# Fitting a minibinder to a Methanosarcina AMP-binding protein

How do you cover a broad patch of aliphatic and aromatic side chains while accommodating the charged groups beside it? Burying hydrocarbon is generally favorable, but polar groups that lose their water need new partners. This site on an AMP-binding protein from Methanosarcina sp. poses that problem for a 91-residue helical minibinder.

Target sequence: MIIDAYITEHARKTPHQTALEDGKNSISYSCLDEDINIIASSLTDFEHCRFAILAESGMHYIKILMAVYRSGNIAIPLPIELPGLSLERILDAACINNIIATKKQYLRFEDGFFERFGTVIVVSSDTSVKILRKEIKAETNTSEMRLVLYTSGT

Starting binder: NREEIKVKLKYLPRDELMNLILDVFKDIYEVFLEYVKKNKNEEEKKKKEEKLEKLFKEASEFVKKFFKSGVSIAELLDFLQKFIKKFAEIV

Here is the predicted structure of the unmutated complex.
């Protein structure tokens, strides 16, 4: 991913140059690279796994998206305006077992919404990461979808 | 003062961020295509594959037009979420 290499290069060459800004807050290339690494470190045991992203638009969204790709995984961003039933439909079609949410979005949903996921990771506003549940199923995602189709027939 | 919609990526190269979004669309397309290919009804599978490919091409062209027109990266992220909904409606 070319943008990931761009961030890494500028974190080394121009670490104090502003990489992102959102009106009130700015972040340098070195801090952005570090924040992406903090989130990606929670994903080191996952490879080619699908991660739903439940995040508001903003700097955290970019950090989470880039961390999923830096760790060698696949991002499935969720439209957060949709009700939980509509989100469940997207999650079923994409065979999603893993989710990363901002704390703001995590607190918006009832606990029942998150019970479907084997892996739940929450990213706070200070970029601290809490792994609430962890289950690695890279090959199982395909098997789980096929199993669900057969068992719904019973 | 709407932080959820006003992220400005003033200093990141616009081309590389656009390419990230196109790569995300490609990954999403392949994920949903994999699901559709497991459908045992060959007529329904073929129709859904065609719809997914058409949507992927339309989404990719839309993102490229955004890049040429100079629109904000926050708008690109919003479109990413909307197109994921459309992919899911096909499957």
């Amino acid at each position: 991913m070319i943008i990931d290499a761009y961030i890494t290069e500028h974190a080394r060459k121009t670490p104090h140059q502003t990489a992102l800004e959102d009106g009130k807050n700015s972040i340098s290339y070195s801090c952005l690279d570090e924040d992406i690494n903090i989130i990606a470190s929670s994903l080191t045991d996952f490879e080619h796994c699908r991660f739903a992203i439940l995040a508001e638009s903003g700097m955290h969204y970019i950090k989470i998206l880039m961390a999923v790709y830096r760790s060698g995984n696949i991002a499935i961003p969720l439209p957060i305006e949709l009700p939980g039933l509509s989100l469940e439909r997207i999650l079923d079609a994409a065979c999603i077992n893993n989710i990363i949410a901002t704390k703001k979005q995590y607190l918006r949903f009832e606990d029942g919404f998150f019970e479907r996921f084997g892996t739940v990771i929450v990213v706070s506003s200070d970029t601290s990461v809490k792994i609430l549940r962890k289950e690695i199923k890279a090959e199982t995602n395909t098997s789980e979808m096929r199993l669900v189709l057969y068992t719904s027939g019973t | 003062n709407r932080e959820e919609i006003k992220v400005k990526l003033k200093y990141l190269p616009r081309d590389e961020l656009m390419n990230l979004i196109l790569d995300v669309f490609k990954d999403i397309y392949e994920v949903f295509l994999e699901y559709v290919k497991k459908n045992k009804n060959e007529e329904e599978k073929k129709k859904k594959e065609e719809k997914l490919e058409k949507l992927f091409k339309e989404a990719s062209e839309f993102v490229k037009k955004f890049f040429k027109s100079g629109v904000s990266i926050a708008e690109l992220l919003d479109f990413l979420q909307k197109f994921i909904k459309k992919f899911a409606e096909i499957v």

Every structure and binding outcome here is computed rather than measured. Each variant changes the binder and is compared with the parent sequence, the best design up to that point.

## Helix 4 and the N-terminal region

Problem: What does I73V do in helix 4, where the isoleucine has no lasting target contact?

Solution: The variant ranks higher and becomes the parent sequence. V73 packs against target I62, perhaps because a shorter side chain lets the helix settle closer.

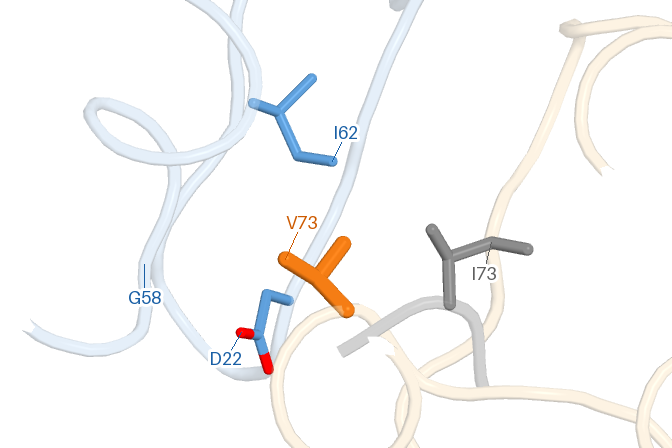
I73V near target D22, G58 and I62, with the old side chain gray, the new one orange and target residues blue. Here and below, any dashes link polar atoms that lie close in one sampled model; the description keeps to bonds found in a majority of the models.

Problem: Binder Y11, in a loop, touches target T18 and makes a backbone hydrogen bond to target Y29. How does Y11M fare?

Solution: It ranks lower and is dropped. M11 keeps that bond and packs against target Y29, while binder L12 stops doing so. Methionine may be competing with its neighbor.

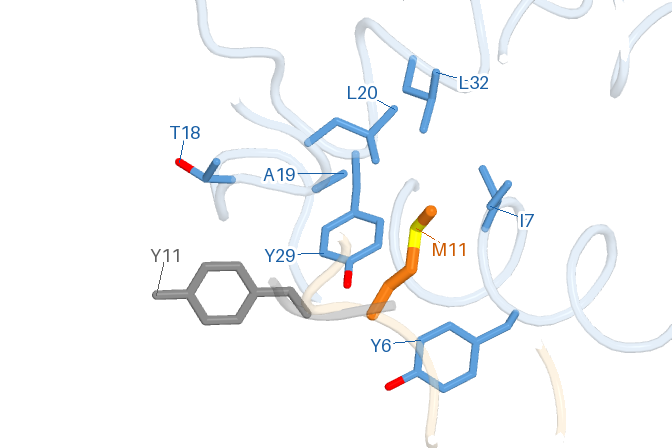
Y11M among target Y6, T18, A19 and Y29.

Problem: Binder V7 has no steady partner in the parent sequence. What comes of V7I?

Solution: The ranking hardly moves, so valine stays. Isoleucine reaches target D22, but hydrocarbon against an acidic residue probably offers little.

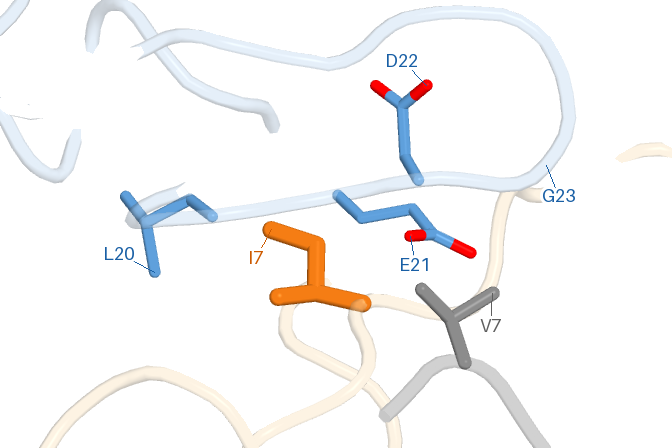
V7I beside target L20, E21, D22 and G23.

## The face formed by helices 2 and 4

Problem: What happens with I5P, V7L, E16I and F32Y together? Binder I5 and V7 lack steady contacts, E16 lies against target I2 and I3, and F32 meets target A93.

Solution: This variant is expected to be a stronger binder, and all four changes carry forward. P5 and L7 remain unengaged, I16 adds target Y6 to the two isoleucines, and Y32 moves to target I90. Replacing a charge on a nonpolar patch plausibly helps, though no change is isolated.

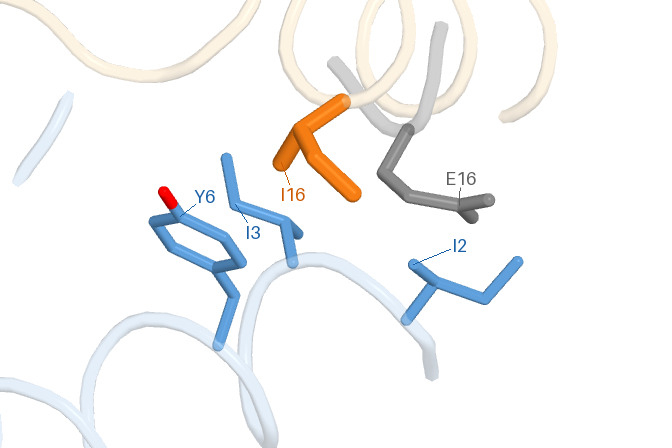
E16I beside target I2, I3 and Y6.

Problem: How do K10Q, V31L, Y32K and L77I combine? Binder K10 grazes target T18 and A19; V31 sits against target R50, I76 and A94; Y32 covers target I90; and L77 spans target S57, G58, Y61 and I62.

Solution: The variant ranks far lower, and the binder shifts. Q10 has no steady partner, L31 keeps the same neighbors, K32 only brushes target A93, and I77 retains just target Y61. Lost nonpolar packing is a likely cause, but the blame cannot be apportioned.

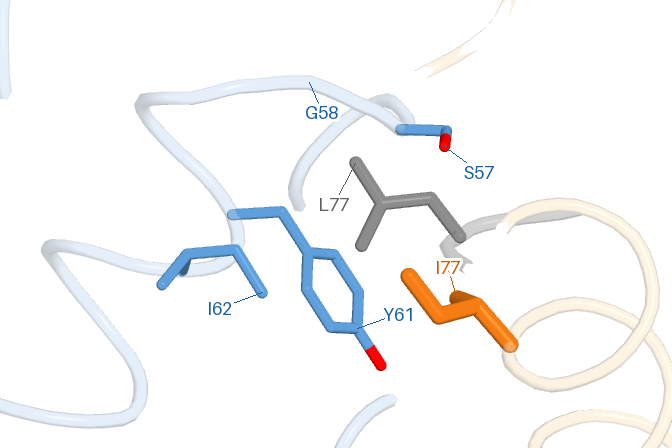
L77I near target S57, G58, Y61 and I62.

Problem: What about V31W, V73M, D78T and Q81Y? Binder V31 contacts target R50, I76 and A94, and V73 now meets target L20. Binder D78 skims target S57, while Q81 lightly touches target A55, Y61 and L78 through I80.

Solution: A much weaker binder is expected. No reliable placement emerges, so the new contacts are unknown. Three enlarged side chains may overcrowd the interface.

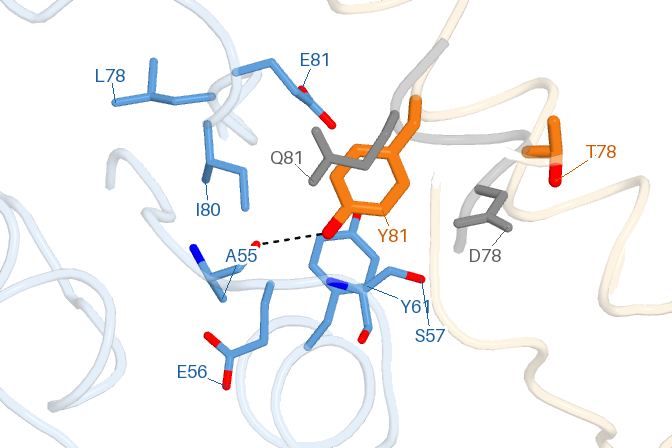
Q81Y and D78T near target A55, S57, Y61 and L78.

## Helix 2 and the loop leading into it

Problem: Binder P13 rests against target Y6. What is the effect of P13A?

Solution: This single change ranks far lower and leaves the binding arrangement uncertain. Proline restricts the backbone, so it may shape the loop as well as cover the aromatic ring.

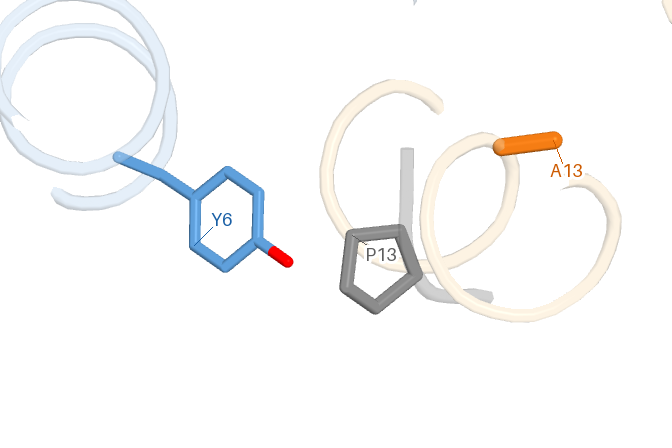
P13A, overlaid on the parent's pose, beside target Y6.

Problem: Binder L20 packs against target I3, M66 and Y69. How does L20R compare?

Solution: It is predicted to destabilize the complex severely. Arginine keeps those neighbors, while binder V91 loses its backbone hydrogen bond to target R89. The likely cost is burying a charge in nonpolar surroundings.

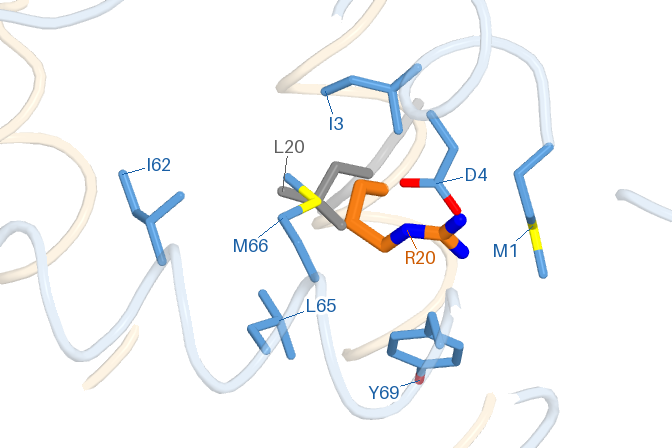
L20R among target I3, L65, M66 and Y69.

Problem: What follows from Y11E, N39I, V73I and Q81N? Binder Y11 packs against and hydrogen-bonds to target E21, N39 has no steady partner, V73 touches target L20, and Q81 grazes the region around target L78.

Solution: The variant ranks about the same and is not adopted. None of the new residues holds a steady contact. Packing gained elsewhere, on target M1, A93 and A94, may compensate.

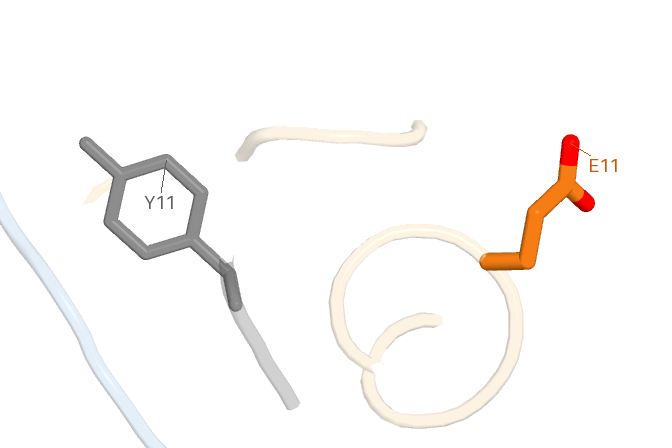
Y11E, with the old binder overlaid on the new pose and no target residue close enough to draw.

Problem: Binder D23 brushes target M1 and Y69, and the terminal V91 makes a backbone hydrogen bond to target R89. What do D23Q and V91L bring?

Solution: The pair is predicted to stabilize the complex and joins the parent sequence. Q23 packs against target M1 and Y69, and L91 trades the hydrogen bond for packing on target I90. Longer, uncharged side chains may suit both surfaces, though either change could be responsible.

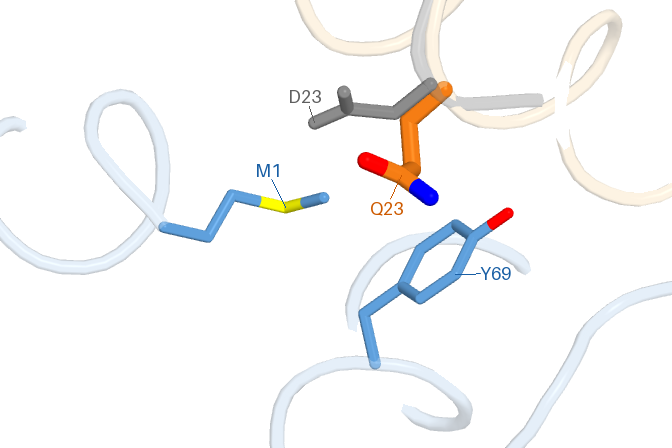
D23Q beside target M1 and Y69.

Problem: How do L12P, V24I, D27N and I28M fare? Binder L12 nestles among target I3, Y6, I7, L20 and Y29, with backbone hydrogen bonds to target A19 and Y29. V24 touches target L65, Y69 and P77; D27 hydrogen-bonds to target Y69 and meets I74; and I28 contacts target P77.

Solution: They rank far lower, and the binder moves. P12 merely grazes target Y6, I24 and N27 lose target Y69, and M28 scarcely reaches target P77. Proline lacks a backbone NH, which could disrupt the loop's bonding, but the other changes may contribute.

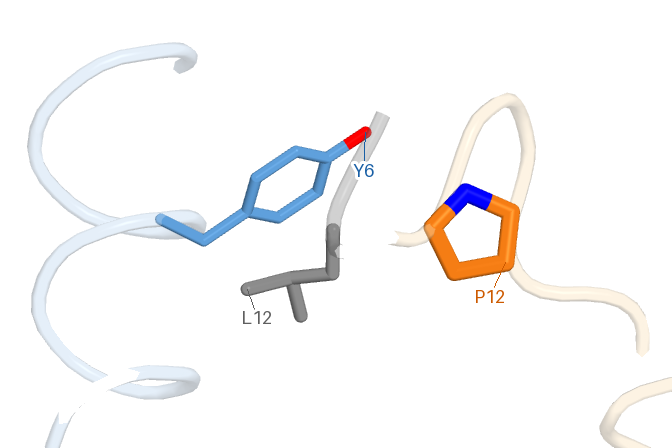
L12P near target Y6, with the old binder overlaid on the new pose.

## The ends of helices 1 and 2, and the C-terminus

Problem: Binder K10 lightly touches target Q17, T18 and A19. What does K10S do?

Solution: Predicted binding is essentially unchanged, and lysine stays. Serine skims the same residues plus target Y29, suggesting that this position contributes little.

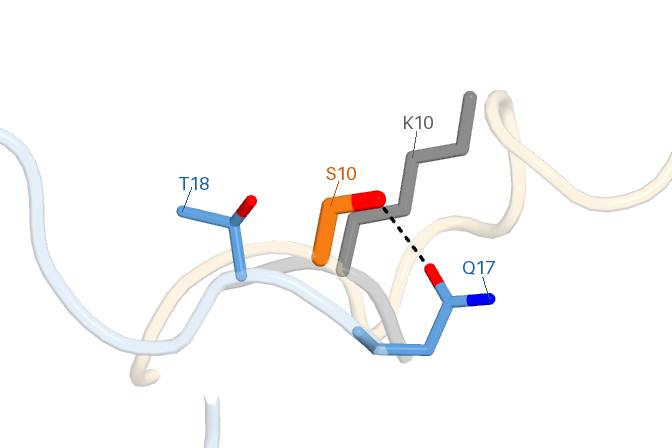
K10S near target Q17 and T18.

Problem: Binder Y32 lies against target I90. Where does Y32M rank?

Solution: It ranks lower. Methionine makes only glancing contact with target I90 and A93, and binder L20 and I84 lose some packing. An aromatic ring may seat this region better than a flexible chain.

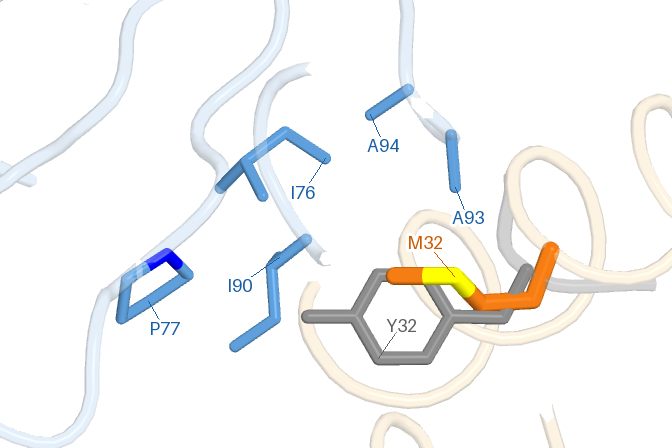
Y32M near target I90, A93 and A94.

Problem: Binder V31 sits against target R50, I76 and A94. What results from V31E?

Solution: It is expected to be a far weaker binder. Glutamate keeps those neighbors and forms salt bridges with target R50 and R146, but binder E34 loses its own bridge to R50. The new pairings probably fail to repay the cost of stripping water from a carboxylate.

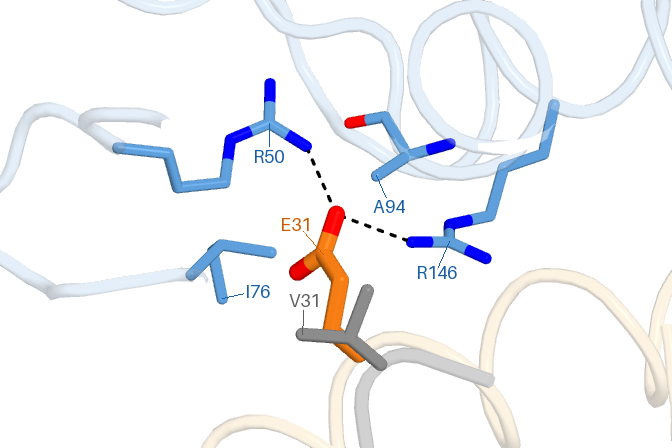
V31E among target R50, I76, A94 and R146.

Problem: Binder K10 grazes target Q17 through A19, and L91 packs against target I90. What happens with K10T and L91W?

Solution: The pair is predicted to destabilize the complex. T10 hydrogen-bonds to target E21, while W91 covers target I90 and A93 and makes a backbone hydrogen bond to target R89. However, binder Y32 loses target I90, so the bulky indole may be displacing it.

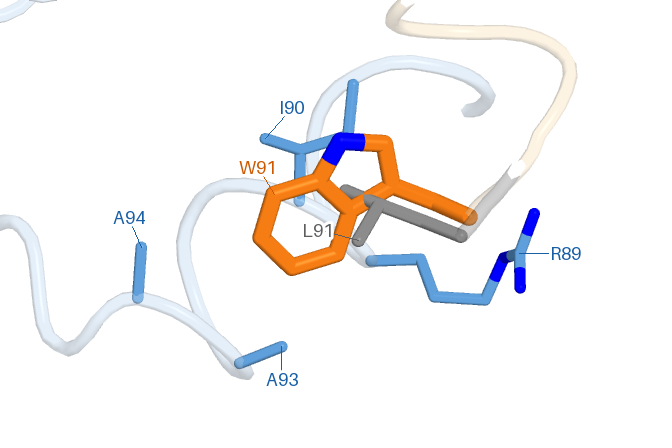
L91W near target R89, I90, A93 and A94.

Problem: What do K10M, V31Q, K85R and L91F do together? Binder K10 skims target Q17 through A19; V31 meets target R50, I76 and A94; K85 touches target P79 and salt-bridges to target E81; and L91 rests on target I90.

Solution: The variant ranks far lower, with no dependable structure to explain why. A polar residue at position 31 is one suspect, given V31E, but it is not tested alone here.

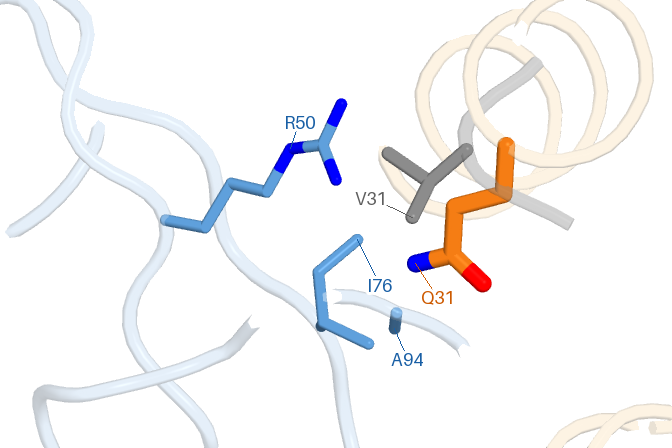
V31Q, overlaid on the parent's pose, near target R50, I76 and A94.

## The whole interface

The best design carries I5P, V7L, E16I, D23Q, F32Y, I73V and V91L. It ranks far higher than the start, and its interface is confidently predicted.

Final binder: NREEPKLKLKYLPRDILMNLILQVFKDIYEVYLEYVKKNKNEEEKKKKEEKLEKLFKEASEFVKKFFKSGVSVAELLDFLQKFIKKFAEIL

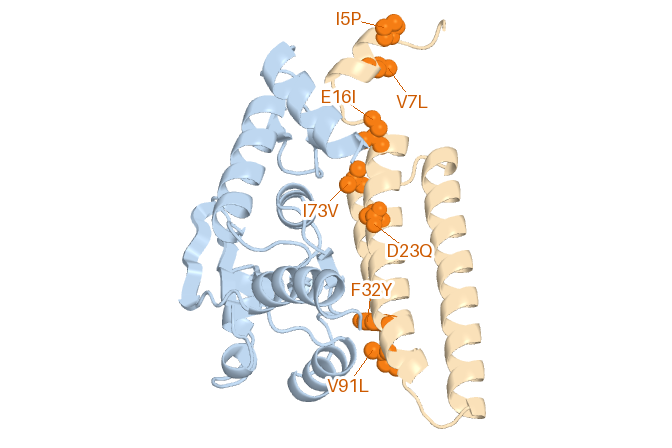
The final complex, with the target pale blue, the binder pale orange and side chains that differ from the start as orange spheres.

The predictions favor a nonpolar stripe along binder helix 2, made of I16, L20, V24, I28 and a compact V31, followed by an aromatic residue at 32. Alongside it, neutral Q23 covers target M1, D27 hydrogen-bonds to target Y69, and E34 pairs with target R50.

In the binder's loop, they favor tyrosine over methionine at 11, proline at 13, and a leucine at 12 that both packs and bonds through its backbone. Binder L77, L80, I84, A88 and a medium-sized L91 extend the nonpolar face, while K85 pairs with target E81. Binder positions 7 and 10 appear more tolerant.

The clearest things to avoid are charge at binder positions 20 and 31, as in L20R and V31E, and the loss of P13. Extra bulk at 31 or 91 also looks risky, although that evidence comes only from combined changes.